A helical minibinder for bacterial cysteine dioxygenase

A protein surface that mixes nonpolar and charged side chains poses a chemical problem: a binder has to displace water from the oily parts without leaving buried charges unpaired. The target here, a bacterial cysteine dioxygenase, presented such a surface, formed mostly by helices.

Target sequence: MATDRKANLDKFIAALDKAVDIEPCDARCDMIKRILEQAFTHKLEILDDEHMRPADGTYARHLVHKDPAGRYSVVAMVWDVGQGTALHDHAGEWCVECVYRGLIRVTSFDLVGSPEDEIVQFKAEDSVLAGVAEAGALIPPFEYHVLENAVKDGPSVTVHVYGHELTQCHIFVPVDGGYKRETRELGYTA

Starting binder sequence: MNVKKNLEKMLEVFADLFEFFLEKVKSKDEINEEDREEAIDILKDLFEIIVKYLEKVKRRKKKKR

This is the structural model for those sequences.
Amino acid sequence: MATDRKANLDKFIAALDKAVDIEPCDARCDMIKRILEQAFTHKLEILDDEHMRPADGTYARHLVHKDPAGRYSVVAMVWDVGQGTALHDHAGEWCVECVYRGLIRVTSFDLVGSPEDEIVQFKAEDSVLAGVAEAGALIPPFEYHVLENAVKDGPSVTVHVYGHELTQCHIFVPVDGGYKRETRELGYTA
Amino acid sequence: MNVKKNLEKMLEVFADLFEFFLEKVKSKDEINEEDREEAIDILKDLFEIIVKYLEKVKRRKKKKR
């Protein structure tokens, strides 16, 4: 089982290594999205127990793979009961996300005006539920969303492929009249 | 990356995706309807992605004529 998981991860990474060189960005993300959808529709196990370990207080972020050439990174996120994100961006990087286990409520937000404004404006879309193998690409300027665990009695797990390594982002905190942008450092769960 | 190199990479990725499928089914005596649908879906995805890409390439060339 552990040996199979390692071999599966190696094959998964080999496919990503080929896809990340594709241009333009939307074609690249379409191919990465298909890799994630294919792998998880058929329950290819690529994550070990450490990658699926929840954190206290907030969702967990576990580094699965960092491309030696710096082109992309793969992060597993674990969402225990009641965990979710603030409204956030991905620091201008492309991102492809897919549900590995469980169920995630996704709410996309449309930027109105500039993210540089002192009070930033967004228009929320209707939320959708994403199940196993359901993926989404987040390419600027369509990158703003909230993710929340929609499983009531257990964790959900998602896999994220980012351009480069994402070590910070912006969150958008509700304030009177809109949202205030704050820089947030992104670390990996110990 | 030029159009030819992009298409080559796309085909290489889809070869990997089809290999994932083949590895999954190699221990089975016969593939079932779900497996056949998966194989069909891989092919549909390849077709849709390549066509979408080539349509975008065609539009860019019209804008530059």

The 65-residue binder met the target with two helices. Helix 1 lay across the target's Lys18, Ile22, Met31 and Ile35, while helix 2 ran past its Asp26, Asp30, Arg34 and His42. Each variant was made from the running best, initially the starting design, and compared with it. All structures and effects described here came from computation, and none was measured in an experiment.

The first variant combined p.Glu12Tyr and p.Val13Asp in helix 1, and the predicted binding outcome was a large loss. The binder's Val13 had nestled among the target's Lys18, Ala19, Met31 and Ile35, whereas Glu12 had only grazed Lys18. The variant could not be placed on the target reliably. Forcing a carboxylate into a largely nonpolar patch was the likely cause, although neither mutation was tested alone.

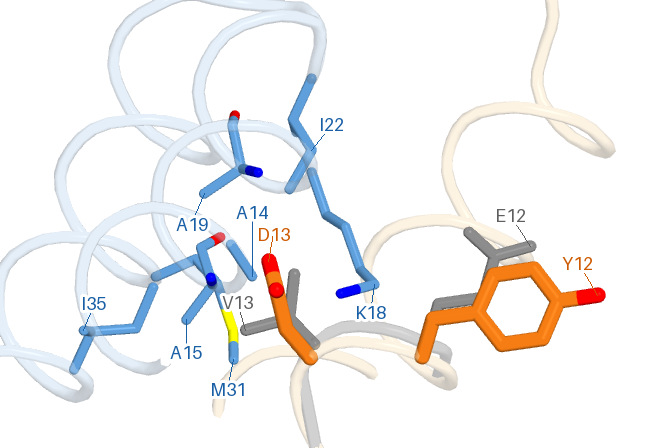
Binder mutations p.Val13Asp and p.Glu12Tyr near target Lys18, Ala19, Met31 and Ile35, with old side chains in gray, new ones in orange and target residues in blue. Dashes in these pictures mark polar contacts in a single prediction; the description keeps to bonds found in a majority of the models.

Predicted affinity after p.Val13Ile improved. Isoleucine touched the same target residues as valine, so its extra carbon probably filled the patch more completely. Elsewhere, binder Phe20 reached target Leu44 and binder Asp45 formed a hydrogen bond to target Gln38, while some packing was lost, including that of binder Tyr53 on target Pro24. This variant became the running best.

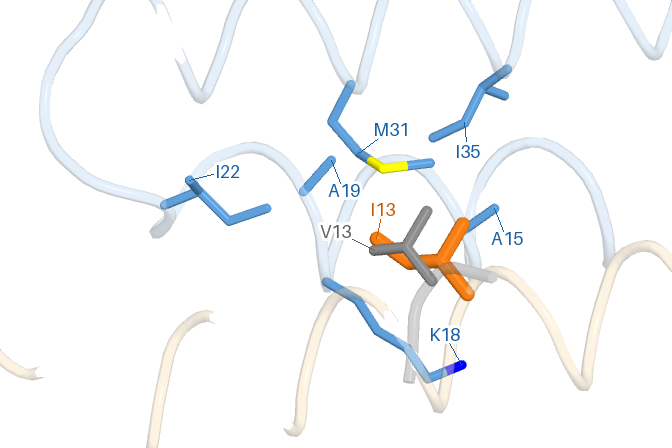
Binder mutation p.Val13Ile among target Lys18, Ala19, Met31 and Ile35.

Following p.Glu38Arg in helix 2, modelled binding was essentially unaltered. Glutamate had both rested against target His42 and hydrogen-bonded to it, and arginine kept only the packing. That hydrogen bond therefore seemed dispensable, at least while a long side chain still met the ring. Glu38 was retained.

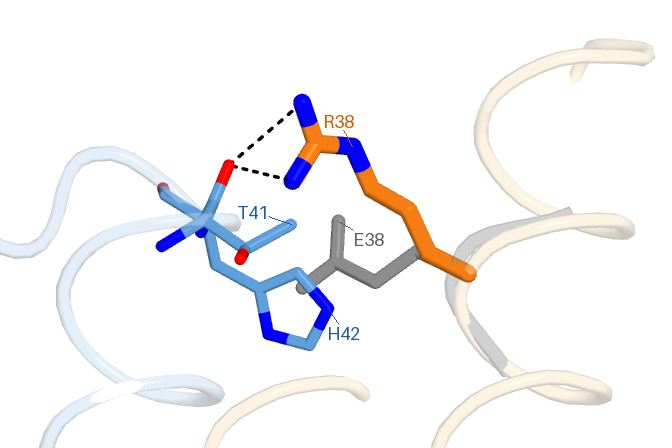
Binder mutation p.Glu38Arg beside target Thr41 and His42.

The computed outcome for p.Asn6Asp, relative to the running best, was a loss. Early in helix 1, Asn6 had touched target Ile22 and hydrogen-bonded to the backbone of target Glu23. Aspartate preserved the packing but lost the bond. The two side chains are nearly alike in shape, but only the amide can donate a hydrogen bond, which plausibly explained the difference. The mutation was dropped.

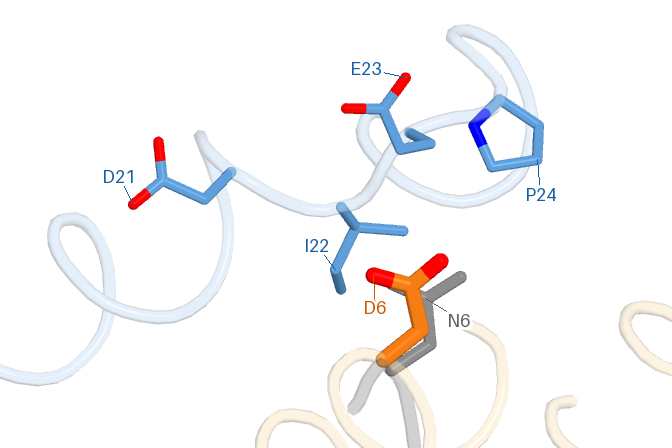
Binder mutation p.Asn6Asp beside target Asp21, Ile22, Glu23 and Pro24.

After p.Glu23Arg in helix 1 together with p.Tyr53Trp in helix 2, predicted affinity was reduced. The binder's Glu23 had been just within reach of target Lys11, and arginine lay against target Leu44 instead. Tryptophan kept tyrosine's contact with target Ala27 and added a hydrogen bond to the backbone of the target's own Glu23. Binder Ile49 lost touch with target Asp30, but new packing appeared elsewhere, so the contacts did not readily explain the decline. Neither mutation was kept.

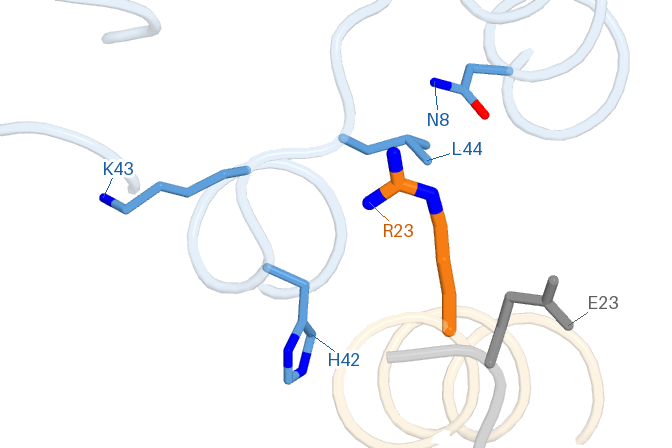
Binder mutation p.Glu23Arg near target His42, Lys43 and Leu44, with the old binder superimposed on the new pose.

Following p.Arg65Gln, expected binding stayed about the same. This residue ended the binder's tail and made no lasting contact with the target in either form, so the running best stood.

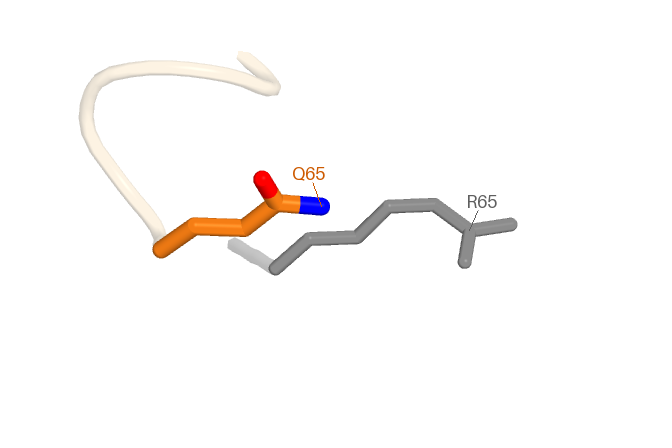
Binder mutation p.Arg65Gln, with no target residue near enough to be drawn.

For p.Asn6Ala, the predicted outcome was a loss. Alanine gave up both the packing on target Ile22 and the bond to the backbone of target Glu23. Other contacts shifted, with binder Met1 settling on target Asp21 and Ile22, and binder Asp41 replacing Glu38 as the hydrogen-bond partner of target His42. Since aspartate and alanine both lost the backbone bond and both fared worse, that bond appeared to matter. Asn6 stayed.

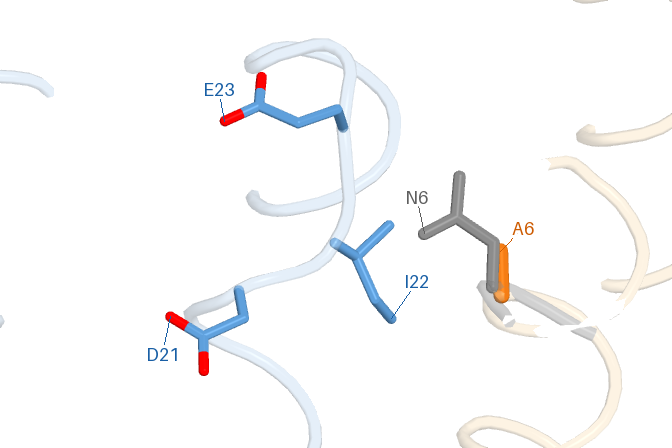
Binder mutation p.Asn6Ala beside target Asp21, Ile22 and Glu23.

Computed affinity after p.Leu46Asp in helix 2 improved greatly. Leucine had found no stable partner on the target, whereas aspartate formed a salt bridge with target Arg34. Binder Leu17 also came to rest on that arginine, and binder Phe20 traded target Lys11 for Ala39 and His42. The carboxylate may have both offset the arginine's charge and held its long side chain where the binder could pack against it. The mutation joined Ile13 in the running best.

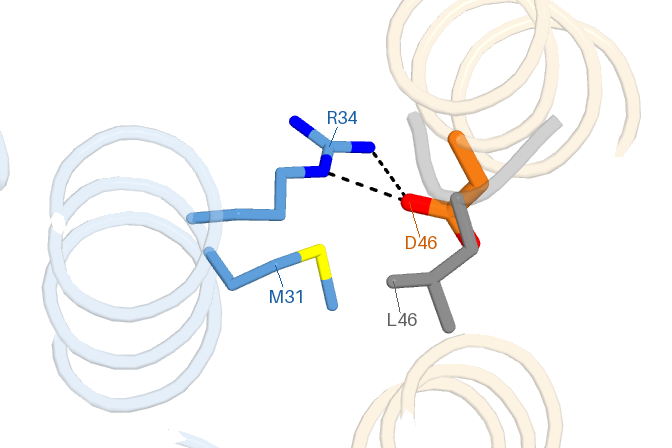
Binder mutation p.Leu46Asp near target Met31 and Arg34.

Following p.Phe14Tyr in helix 1 and p.Ile49Leu in helix 2, modelled binding was reduced. Tyrosine met target Met31 as phenylalanine had, and leucine kept the contact with target Arg34 while adding Asp30. These contacts offered no clear reason for the loss. A hydroxyl in nonpolar surroundings could have been costly, but the mutations were not separated, and both were discarded.

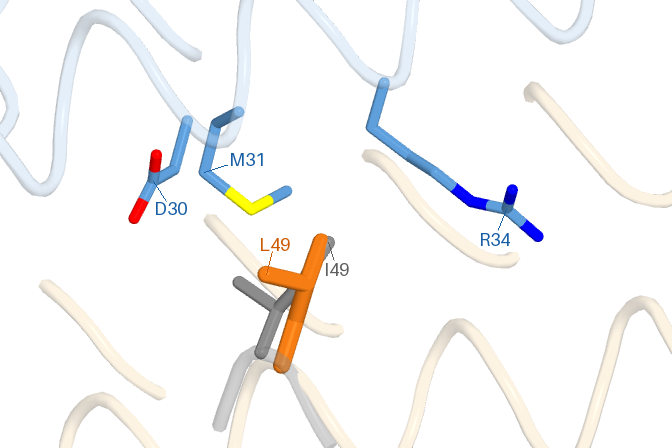
Binder mutation p.Ile49Leu near target Asp30, Met31 and Arg34.

The predicted outcome for p.Lys9Arg in helix 1 was a wash. Arginine preserved the positive charge and the contact with target Ile22 and also reached target Asp21, while binder Arg60 parted from target Pro24. Either long basic side chain seemed adequate, and Lys9 remained.

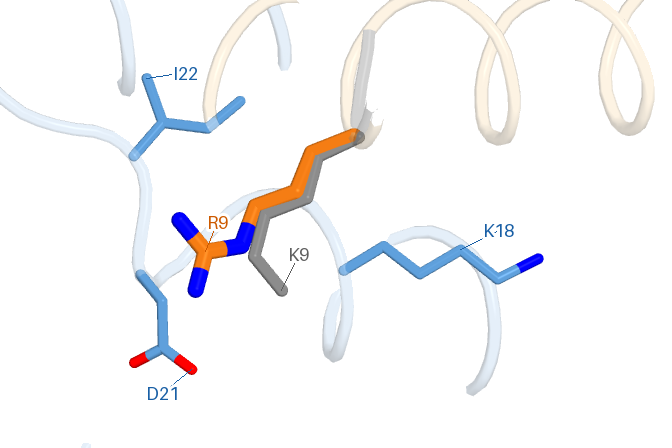
Binder mutation p.Lys9Arg beside target Lys18, Asp21 and Ile22.

Expected affinity after p.Met10Glu in helix 1 fell sharply. Methionine had lain against the target's Ile22 and Met31, and with glutamate no trustworthy bound arrangement emerged. Stripping water from a charge, with only nonpolar neighbours to receive it, was probably too costly. Met10 was kept.

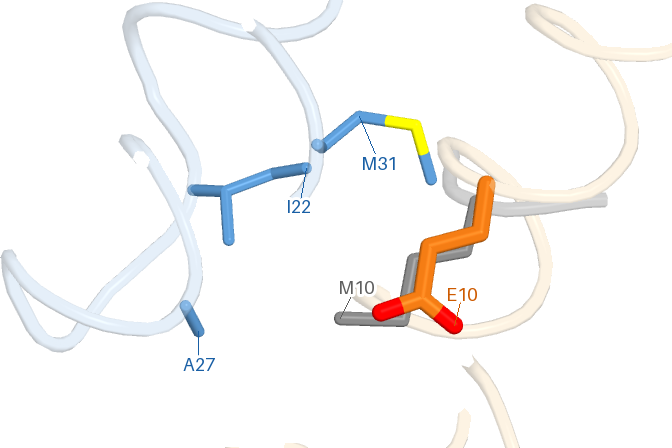
Binder mutation p.Met10Glu among target Ile22, Ala27 and Met31.

Following p.Glu19Asp in helix 1, computed binding was much as before. Glutamate had made no persistent contact, and aspartate merely brushed target Lys11, which suggested a position on the fringe of the interface. The mutation was not carried forward.

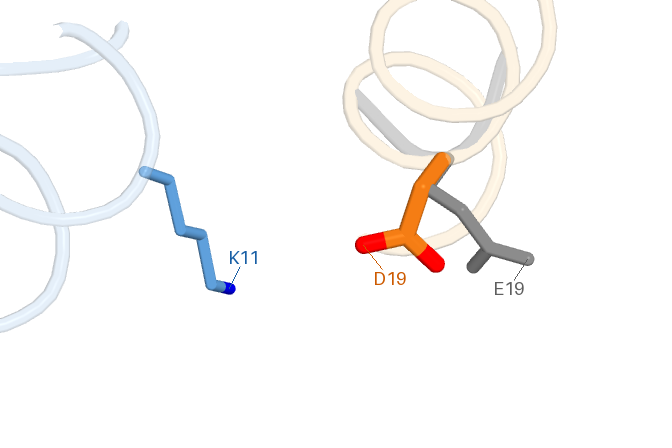
Binder mutation p.Glu19Asp near target Lys11.

Against the running best, the modelled outcome for p.Glu23Asp was a wash. The shorter acid formed a salt bridge with target Lys11, where the binder's glutamate had lacked a steady partner. Ion pairs at the edge of an interface compete with water, which may be why this one added so little. The binder kept Glu23.

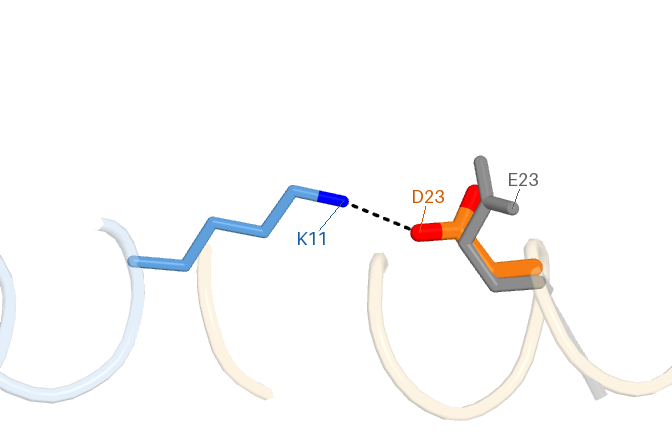
Binder mutation p.Glu23Asp near target Lys11.

After p.Asp16Ile in helix 1 and p.Lys26Pro in the loop between the helices, predicted affinity improved. Asp16 had formed a salt bridge with target Lys18, and isoleucine instead packed against that lysine and target Ala15. Binder Glu12 took over the pairing with Lys18, while binder Phe20 and Glu23 engaged target Lys11. The design thus seemed to gain nonpolar contact without stranding the lysine's charge. Position 26 had no regular target contact before or after, but proline could have stiffened the loop, so the credit could not be assigned to either mutation. Both entered the running best.

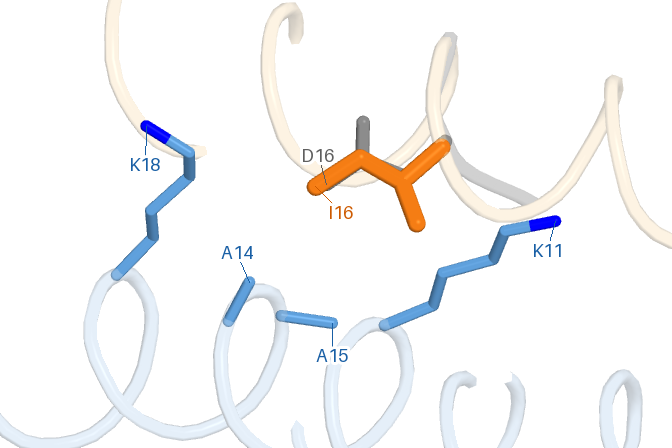
Binder mutation p.Asp16Ile near target Lys11, Ala14, Ala15 and Lys18.

Following p.Phe21Leu in helix 1 and p.Glu38Ala in helix 2, expected binding was reduced. Leucine still touched target His42, as phenylalanine had, but alanine lost glutamate's hydrogen bond to it, and binder Lys24 also lost contact with it. Because arginine had been tolerated at position 38 without that bond, a general thinning of contact around the histidine was the likelier explanation. Either mutation could have been responsible, and neither was kept.

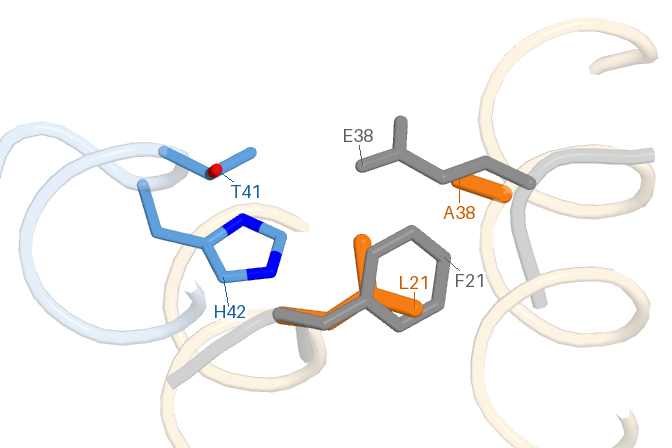
Binder mutations p.Phe21Leu and p.Glu38Ala beside target Thr41 and His42.

The computed outcome for p.Lys52Asp in helix 2 was neither a clear gain nor a clear loss. Reversing the charge removed a salt bridge to target Asp30, but binder Lys56, a helical turn away, picked up that partner and may have compensated. The running best retained Lys52.

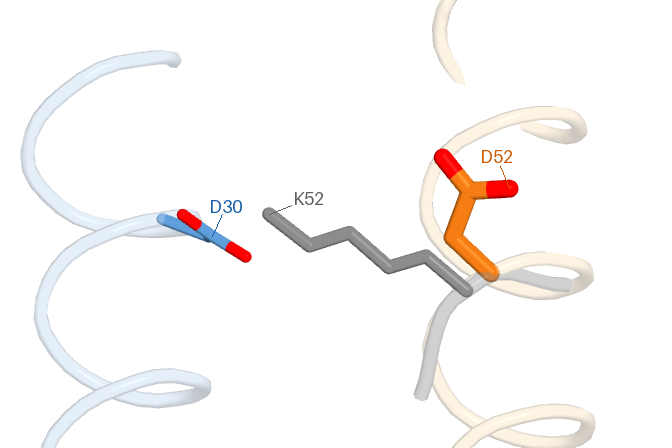
Binder mutation p.Lys52Asp near target Asp30.

Predicted affinity after p.Asp46Tyr was greatly reduced. Tyrosine leaned on target Met31 and Arg34 in place of aspartate's salt bridge to Arg34. Binder Phe14 lost its contact with Met31, and the backbone hydrogen bond between binder Ile42 and Arg34 disappeared. Binder Asp45 paired with the arginine without rescuing the design. With both leucine and tyrosine far behind aspartate, a small acid at precisely position 46 appeared to be what counted, and Asp46 stayed.

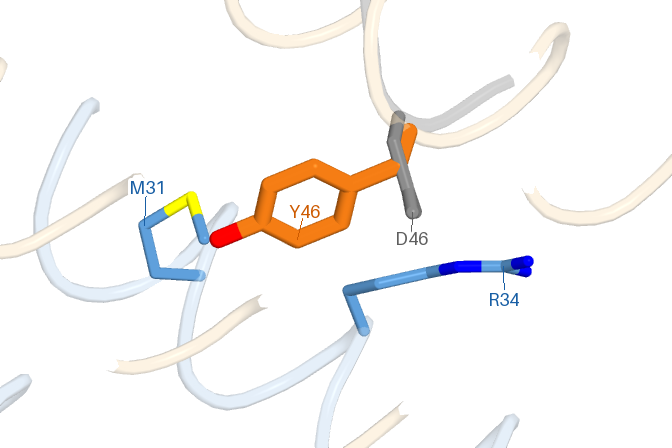
Binder mutation p.Asp46Tyr near target Met31 and Arg34.

The best design overall carried p.Val13Ile, p.Asp16Ile, p.Lys26Pro and p.Leu46Asp. It was predicted to bind far better than the starting design, and its interface was modelled with confidence.

Final binder sequence: MNVKKNLEKMLEIFAILFEFFLEKVPSKDEINEEDREEAIDILKDDFEIIVKYLEKVKRRKKKKR

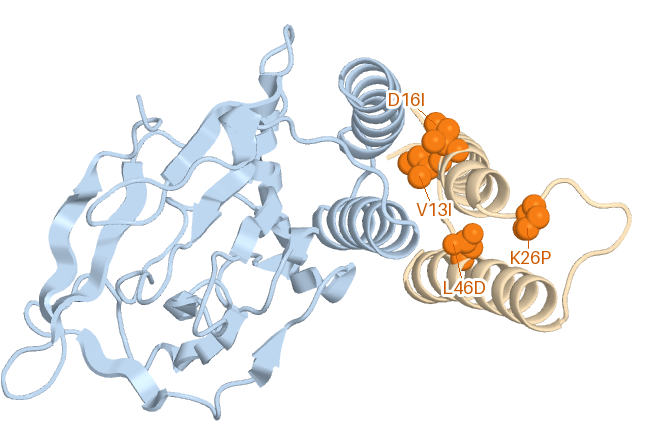
The final complex, with the target in pale blue, the binder in pale orange and the side chains that differ from the start as orange spheres.

The predictions favored a nonpolar face on helix 1, with Met10 and Ile13 covering the target's Ala19, Ile22, Met31 and Ile35, supported by the binder's Phe14, Leu17 and Phe20. They also favored well-placed polar groups: an aspartate at binder position 46 for target Arg34, and an amide at position 6 for the backbone of target Glu23. Isoleucine at position 16, over target Ala15 and Lys18, was preferred in combination with Pro26, and keeping substantial side chains at positions 21 and 38 appeared to suit target His42.

The same predictions argued against acids at binder position 10 and probably 13, against bulky uncharged residues at 46, and against giving up Asn6. Tyr14 with Leu49, and Arg23 with Trp53, were disfavored as pairs. The single mutations tried at positions 9, 19, 23, 52 and 65 made little difference, even when a salt bridge came or went, so this target seemed to reward the placement of a charge far more than the mere addition of a contact.